Changes to a minibinder against a DUF2255 family protein

The target was a DUF2255 family protein from unclassified Chloroflexota.

Target sequence: MPTPESDAFPHLLVTRMDVAKEVDIETKSPDGKVHRVTIWIVVVEGAPYVRSVRGTRGRWYREITARKEGALHVGSRKVPVRPTKVRAPELIDEVSAALWRKYPKSSSLFSMLRYVTLDTTLRLDPA

Starting binder: MDREFERMLERFDERIRAAGLSRERRRLYRELKREAIRLAERTGDYELVRRLARIGFWLVIKDGDDEVIERFLRWIRRR

Computed backbone of the complex, before any changes:
């Protein structure tokens, strides 16, 4: 049985994620407190990917991976998302290339590439 | 030269050889490798430069536009 309409985001929404300079990610702690932080986002082969600049110690990363759900704020839209850890080295490299392509002049690019961030690469899908 | 950096270059040398790339793509790979080595030796930051080089090498393999690869080459030369 194929997974129905939740397999992929609508193409227009993916385009908005791709063109947006940044988005906010919304996560929830175990006690129910909601946290919202601005992050980078890139699109690779039609799907959005994110990384934690603080690595595995980043609060949004810990919360979204523990709960297996969160939301993106893309413009005025709140978009429910489900994270999947990217483990394939080739896909991690593709995300790194996308980050360079989108943010080549930002001083934060090097931090995103060197701090224990590569292992925090997540694919986001509709929740 | 740093051992992990050398292993990365060896792995990509093999991948480039096996990929059946155009003469232009193979030339771009050699130039990127040269610039990565120079940057790594100049800065001593083999971990960062390894990660930068992988971006360029992956662009060469992944069939991006040659212009994008040349833009990356110009970008890394300025580092």
């Amino acid at each position: 049985m194929p997974t129905p309409e939740s397999d992929a985001f609508p193409h227009l929404l993916v385009t908005r994620m791709d063109v947006a300079k940044e988005v906010d990610i919304e996560t929830k702690s175990p006690d129910g407190k909601v946290h919202r932080v601005t992050i980078w986002i890139v699109v690779v082969e039609g799907a959005p990917y994110v990384r934690s600049v603080r690595g595995t110690r980043g609060r949004w990363y810990r919360e979204i991976t523990a709960r297996k759900e969160g939301a993106l704020h893309v413009g005025s839209r709140k978009v429910p998302v489900r994270p999947t850890k990217v483990r394939a080295p080739e896909l991690i490299d593709e995300v790194s290339a996308a980050l360079w392509r989108k943010y080549p002049k930002s001083s934060s690019l090097f931090s995103m590439l060197r701090y224990v961030t590569l292992d925090t690469t997540l694919r986001l899908d509709p929740a | 030269m740093d051992r992990e950096f050398e292993r990365m270059l060896e792995r990509f040398d093999e991948r480039i050889r096996a990929a059946g790339l155009s003469r232009e793509r193979r030339r771009l790979y050699r130039e990127l490798k040269r610039e990565a080595i120079r940057l790594a030796e100049r800065t001593g930051d083999y971990e960062l430069v390894r990660r930068l080089a992988r971006i360029g090498f992956w662009l060469v393999i992944k069939d991006g536009d040659d212009e994008v690869i040349e833009r990356f080459l110009r970008w890394i030369r300025r580092r």

All structures and binding effects described here were computed, and none were measured.

1. With R51F and I55Q, the predicted complex seemed far more loosely bound. In the binder's third helix, Arg51 had hydrogen-bonded to the target backbone at Leu113 and Arg114, while Ile55 lay against the target's Ser96, Ala97 and Leu113. The mutant had no reliable placement. Putting a polar amide into that largely nonpolar patch may have been costly, though the two changes could not be separated.

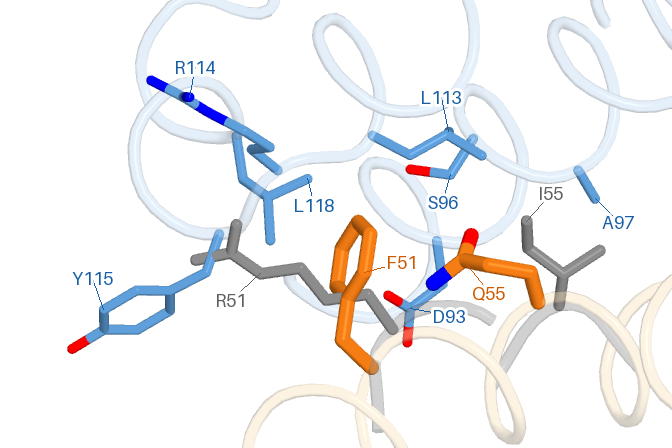
R51F and I55Q near target Ala97, Leu113 and Arg114, with old side chains gray, new ones orange and target residues blue. Dashes in these pictures mark polar contacts in a single prediction; the description keeps to bonds found in a majority of the models.

2. Once R50V and V60I were engineered in, the binder was predicted to be a tighter partner, and this mutant became the working design. Neither third-helix position held a steady target contact before or after. Nearby, binder Trp58 traded packing on target Glu90 for Ala97, and binder Lys62 switched its salt bridge from Glu94 to Glu90. These contacts did not clearly explain the gain.

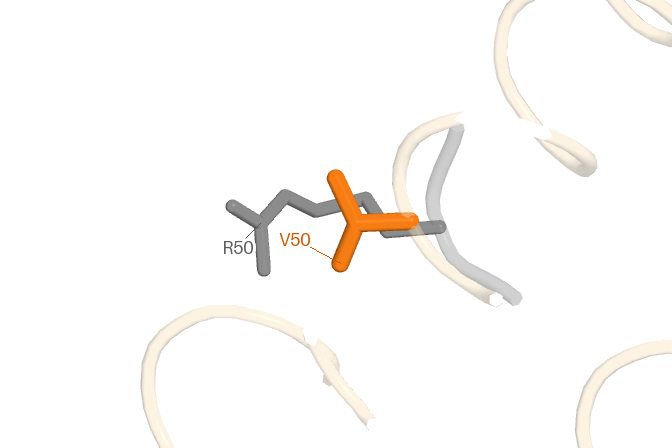
R50V, with no target residue close enough to draw.

3. The expected effect of L59V and F72L on affinity was strongly detrimental. Binder Leu59 and Phe72, from the third and fourth helices, had both rested on the target's Trp100. With smaller side chains at both sites, no convincing complex emerged, perhaps because the indole was less well enclosed.

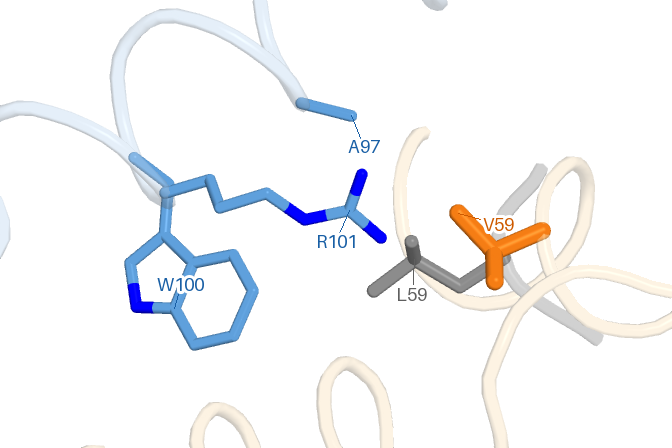
L59V, laid onto the earlier pose, beside target Ala97, Trp100 and Arg101.

4. When R15N and D45E went in, predicted affinity fell. Arg15, in the binder's first helix, had paired with target Glu90, and Asn15 made no lasting contact. Binder loop residue Asp45 had paired with target Arg114, which the longer Glu45 only grazed. Binder Glu47 and Lys62 also lost their bridges to Arg114 and Glu90, so weakened charge pairing was a likely cause.

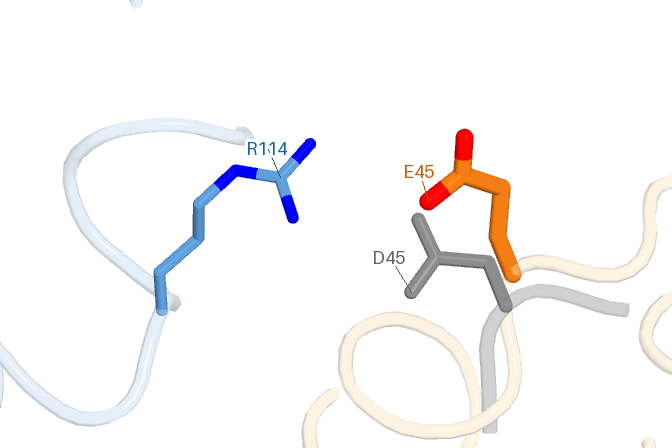
D45E beside target Arg114.

5. Next came L48S and W75Q, and modelled affinity worsened sharply. Binder Leu48 had leaned on target Phe110. Trp75, in the binder's fourth helix, had spanned the target's Trp100, Leu109 and Phe110 and hydrogen-bonded to the Pro104 backbone. The mutant found no dependable pose, presumably because smaller polar groups covered this greasy surface poorly.

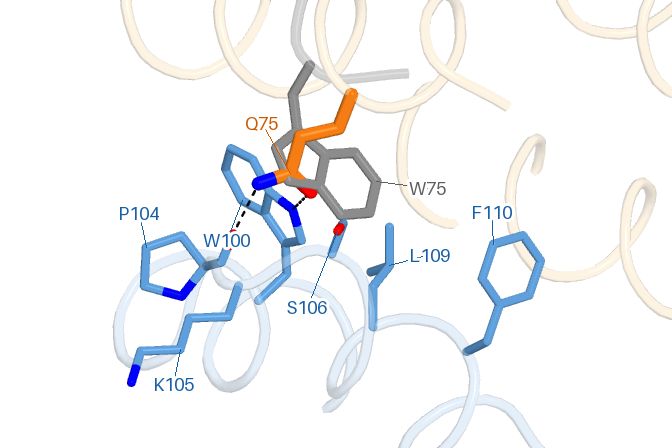
W75Q among target Trp100, Pro104, Leu109 and Phe110.

6. With L59W and R71E, the modelled complex looked much weaker, and its arrangement was uncertain. Binder Leu59 and Arg71 had both touched target Trp100, with Arg71 close to the like-charged Arg101. Reversing that charge might have relieved repulsion, but no benefit showed. A bulky indole at 59 may have crowded the site, or Arg71's packing may have been missed.

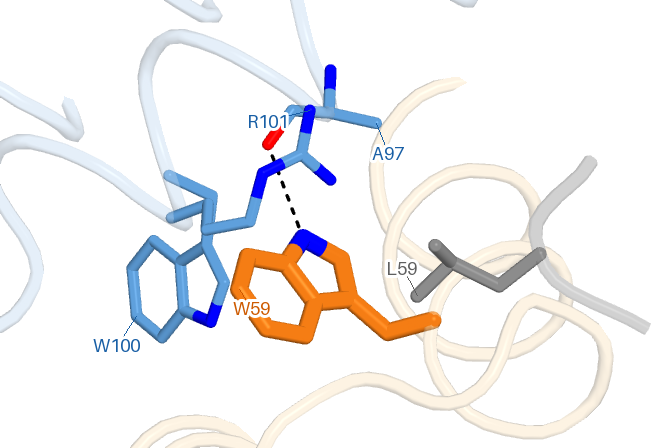
L59W beside target Ala97, Trp100 and Arg101.

7. E47D and D63G made the binder a far looser partner in the prediction. Binder Glu47 had formed a salt bridge with target Arg114 and a hydrogen bond to the Tyr115 backbone, and the shorter Asp47 kept neither. In the binder's following loop, Gly63 gave up Asp63's bridge to target Arg101. The binder shifted, losing its Asp45 bridge and Leu48 packing too, which suggested that glutamate's reach helped secure this end.

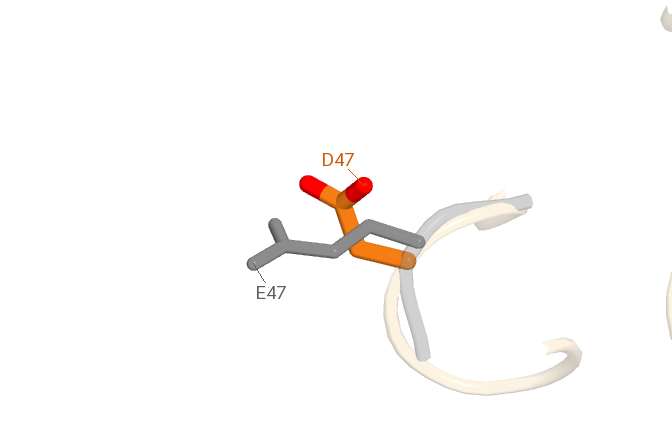
E47D, with the old binder laid onto the new pose and no target residue near enough to draw.

8. The computed effect of R51Y and R54K on affinity was severely detrimental. Binder Arg51 had lain across the target's Leu113, Tyr115 and Leu118, and Arg54 had both packed and formed a salt bridge with target Asp93. The mutant could not be placed with confidence. Lysine kept the charge but lacked arginine's broad hydrogen-bonding head, a possible cause that this pair alone could not establish.

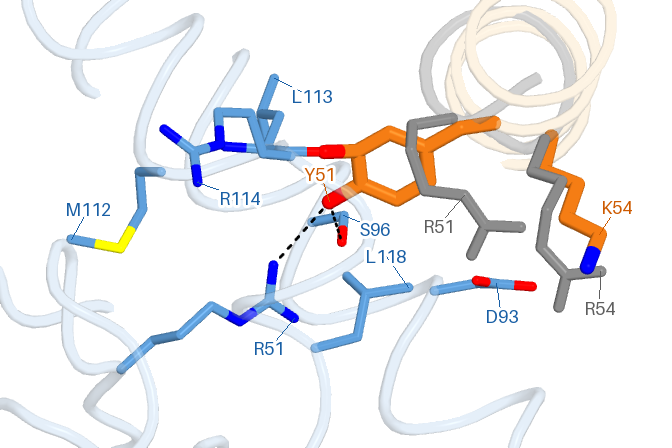
R51Y and R54K near target Asp93, Leu113, Arg114 and Leu118.

9. When I55T and D63S were introduced, predicted affinity dropped. Binder Thr55 still met target Ser96 and Ala97 but no longer reached Leu113, and Ser63 only brushed target Arg101. The binder moved, and its Arg15, Asp45 and Glu47 lost their salt bridges. Threonine was probably too small and polar to stand in for isoleucine.

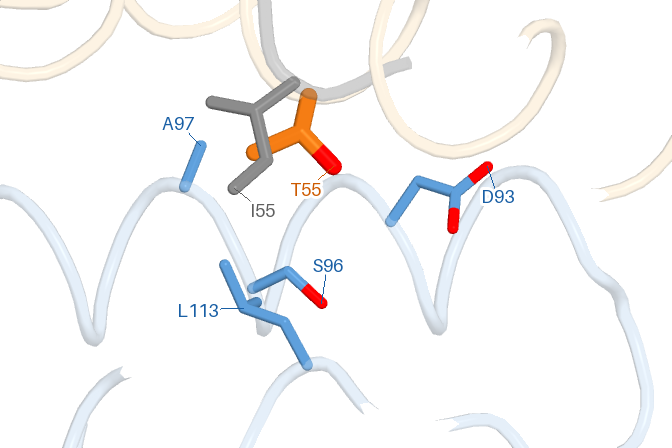
I55T among target Asp93, Ser96, Ala97 and Leu113.

10. For D45N and W75F, computed affinity worsened greatly. Neutral Asn45 on the binder lost the pairing with target Arg114. Phe75 still touched the target's Trp100 and Phe110, but missed Leu109 and had no ring NH to offer the Pro104 backbone. The pose slid, and binder Glu47 and Leu48 lost contacts as well. Similar shapes apparently could not replace the charge, the hydrogen bond, or both.

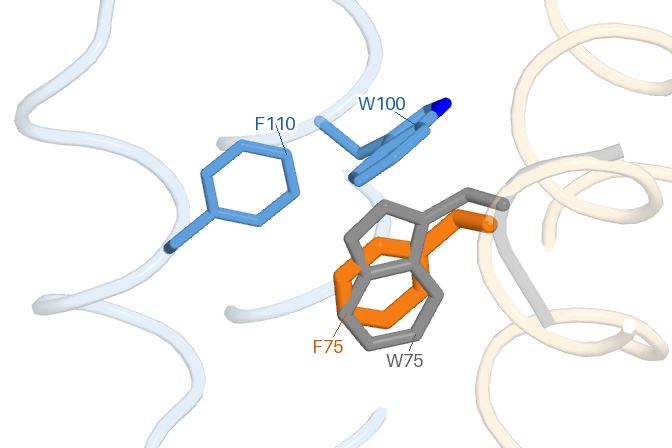
W75F beside target Trp100 and Phe110, with the old binder laid onto the new pose.

11. With L48G and W58A, the predicted complex seemed much more loosely bound and had no well-defined pose. Binder Leu48 had covered target Phe110, and Trp58 had lain along the target's Asp93, Glu94 and Ala97. Both changes removed packing surface, and glycine could also have destabilized the third helix, but neither was tested alone.

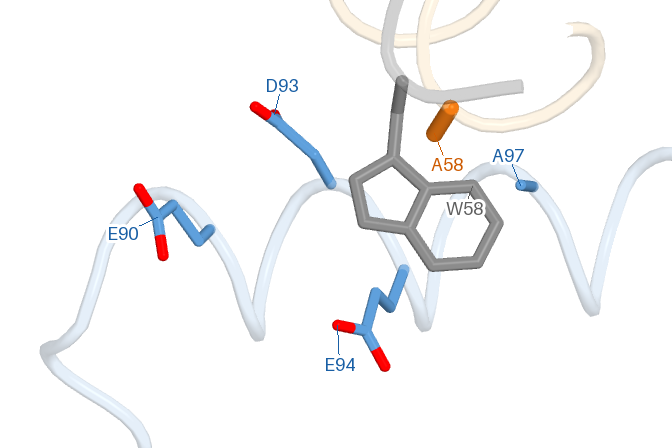
W58A near target Glu90, Asp93, Glu94 and Ala97.

12. Carrying E4G and F72M, the binder was expected to be a much looser partner. Its Glu4 had only skimmed target Tyr115, whereas Phe72 had sat against target Trp100. No trustworthy placement resulted. As with leucine earlier, losing the ring at 72 was a plausible cause, although glycine might also have frayed the first helix.

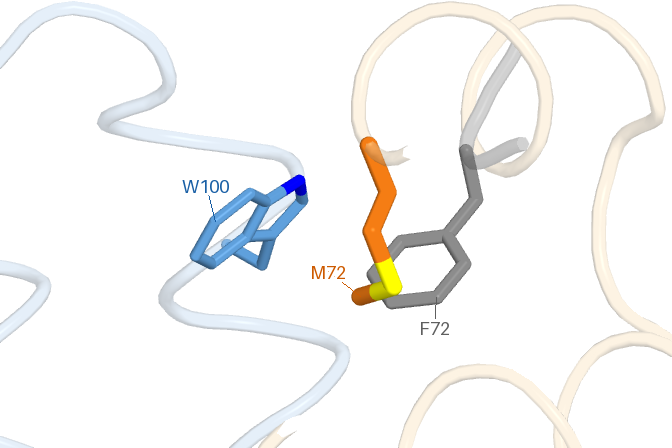
F72M beside target Trp100.

13. The predicted effect of W58S and D63A was beneficial, and this mutant became the working design. Binder Ser58 scarcely reached target Asp93 and Glu94, and Ala63 lost the bridge to target Arg101. However, binder Leu59 gained Ala97, and Lys62 moved from Glu90 to pack and pair with Glu94. Removing the indole may have let these neighbors settle closer. Neither old side chain was essential, which pointed to the accompanying changes in mutants 7, 9 and 11.

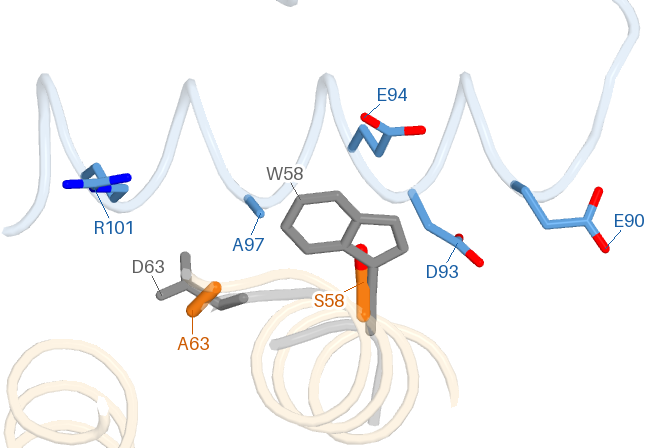
W58S and D63A near target Asp93, Glu94, Ala97 and Arg101.

14. When L48F and L52F were put in, modelled affinity fell steeply. Binder Phe52 packed on target Leu113, which Leu52 had only grazed, but Phe48 lost leucine's contact with target Phe110. The binder was displaced, and its Asp45 and Glu47 let go of target Arg114. The paired rings were probably too bulky for this stretch.

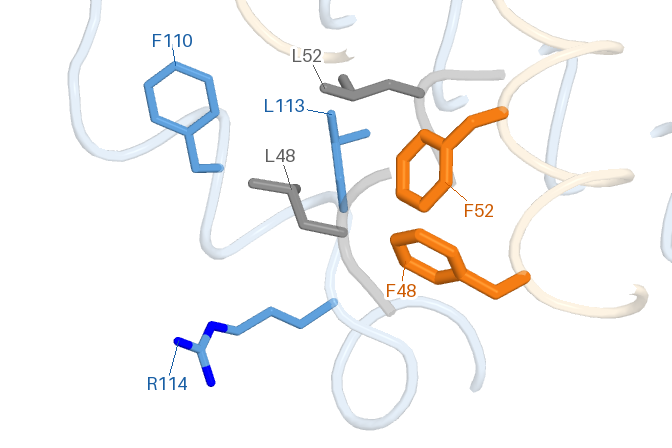
L48F and L52F near target Phe110, Leu113 and Arg114.

15. Then came R51Y and S58V; computed affinity improved, and the mutant became the working design. Binder Tyr51 kept arginine's contacts with target Leu113 and Leu118 and added Arg114 and Tyr115. Val58 packed on target Asp93 and Glu94, binder Leu48 gained Leu113, and Lys62 now bridged to both Glu90 and Glu94. A flat ring and a compact nonpolar group seemed to fill out the interface. Tyr51's earlier failure may therefore have reflected R54K or the different residues then at 58 and 63.

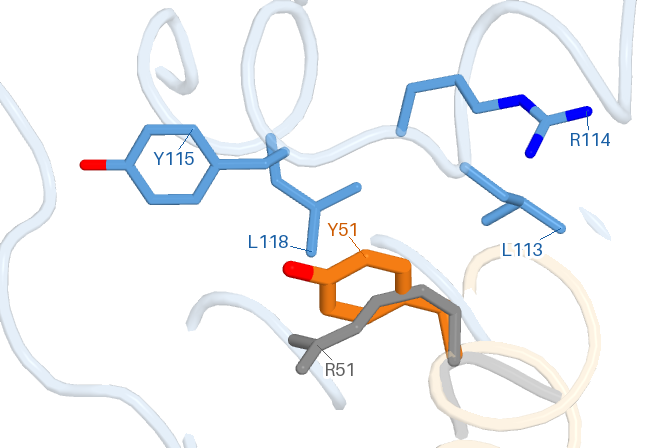
R51Y among target Leu113, Arg114, Tyr115 and Leu118.

16. With L48H and I55M, the modelled complex appeared far weaker and lacked a credible pose. Binder Leu48 had fitted against target Phe110 and Leu113, and Ile55 against Ser96, Ala97 and Leu113. Polar histidine and flexible, unbranched methionine may have matched these surfaces less well than the branched originals.

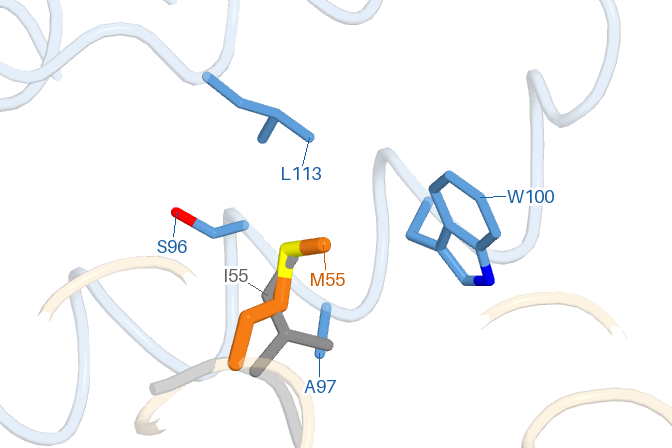
I55M near target Ser96, Ala97, Trp100 and Leu113.

17. V58R and V68L were predicted to leave the target a much looser partner. Binder Arg58 gained a salt bridge with target Glu94 but lost valine's packing on Asp93, while Leu68 kept the contacts with target Trp100 and Arg101. Binder Lys62 lost Glu90, and Glu47 and Leu48 lost some packing. Arginine may have competed with Lys62, though the contacts hardly explained so large a drop.

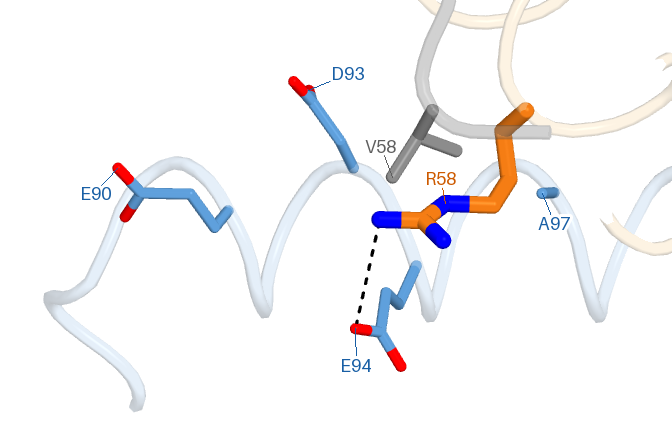
V58R near target Glu90, Asp93, Glu94 and Ala97.

The best design was mutant 15, carrying R50V, R51Y, W58V, V60I and D63A. It had a confidently modelled interface and was predicted to bind far better than the starting binder.

Final binder: MDREFERMLERFDERIRAAGLSRERRRLYRELKREAIRLAERTGDYELVVYLARIGFVLIIKAGDDEVIERFLRWIRRR

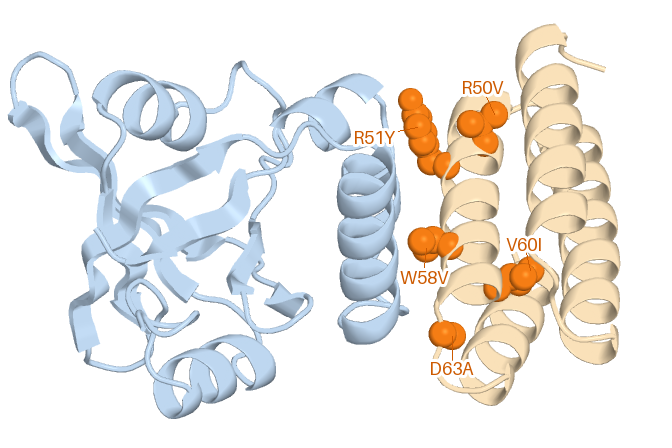
The final complex, with the target pale blue, the binder pale orange and side chains that differ from the start as orange spheres.

Changes always came in pairs, so preferences at single positions remained inferences. The predictions favored a nonpolar center on the binder's third and fourth helices: Leu48 against target Phe110 and Leu113, Ile55 over Ser96, Ala97 and Leu113, and Leu59 and Phe72 around Trp100. Binder Trp75 supplied both a broad ring and a hydrogen bond to the target's Pro104 backbone. Tyrosine suited binder position 51, facing target Leu113 through Leu118, and a compact valine suited 58.

Around that center, the predictions favored matched charges of the right reach: binder Asp45 and Glu47 for target Arg114, Arg54 for Asp93, and Lys62 for Glu90 and Glu94. The bridge from binder position 63 was dispensable. They disfavored polar or smaller residues in the center, added bulk at 48, 52 or 59, arginine at 58, and even conservative swaps of the acids facing the target's Arg114.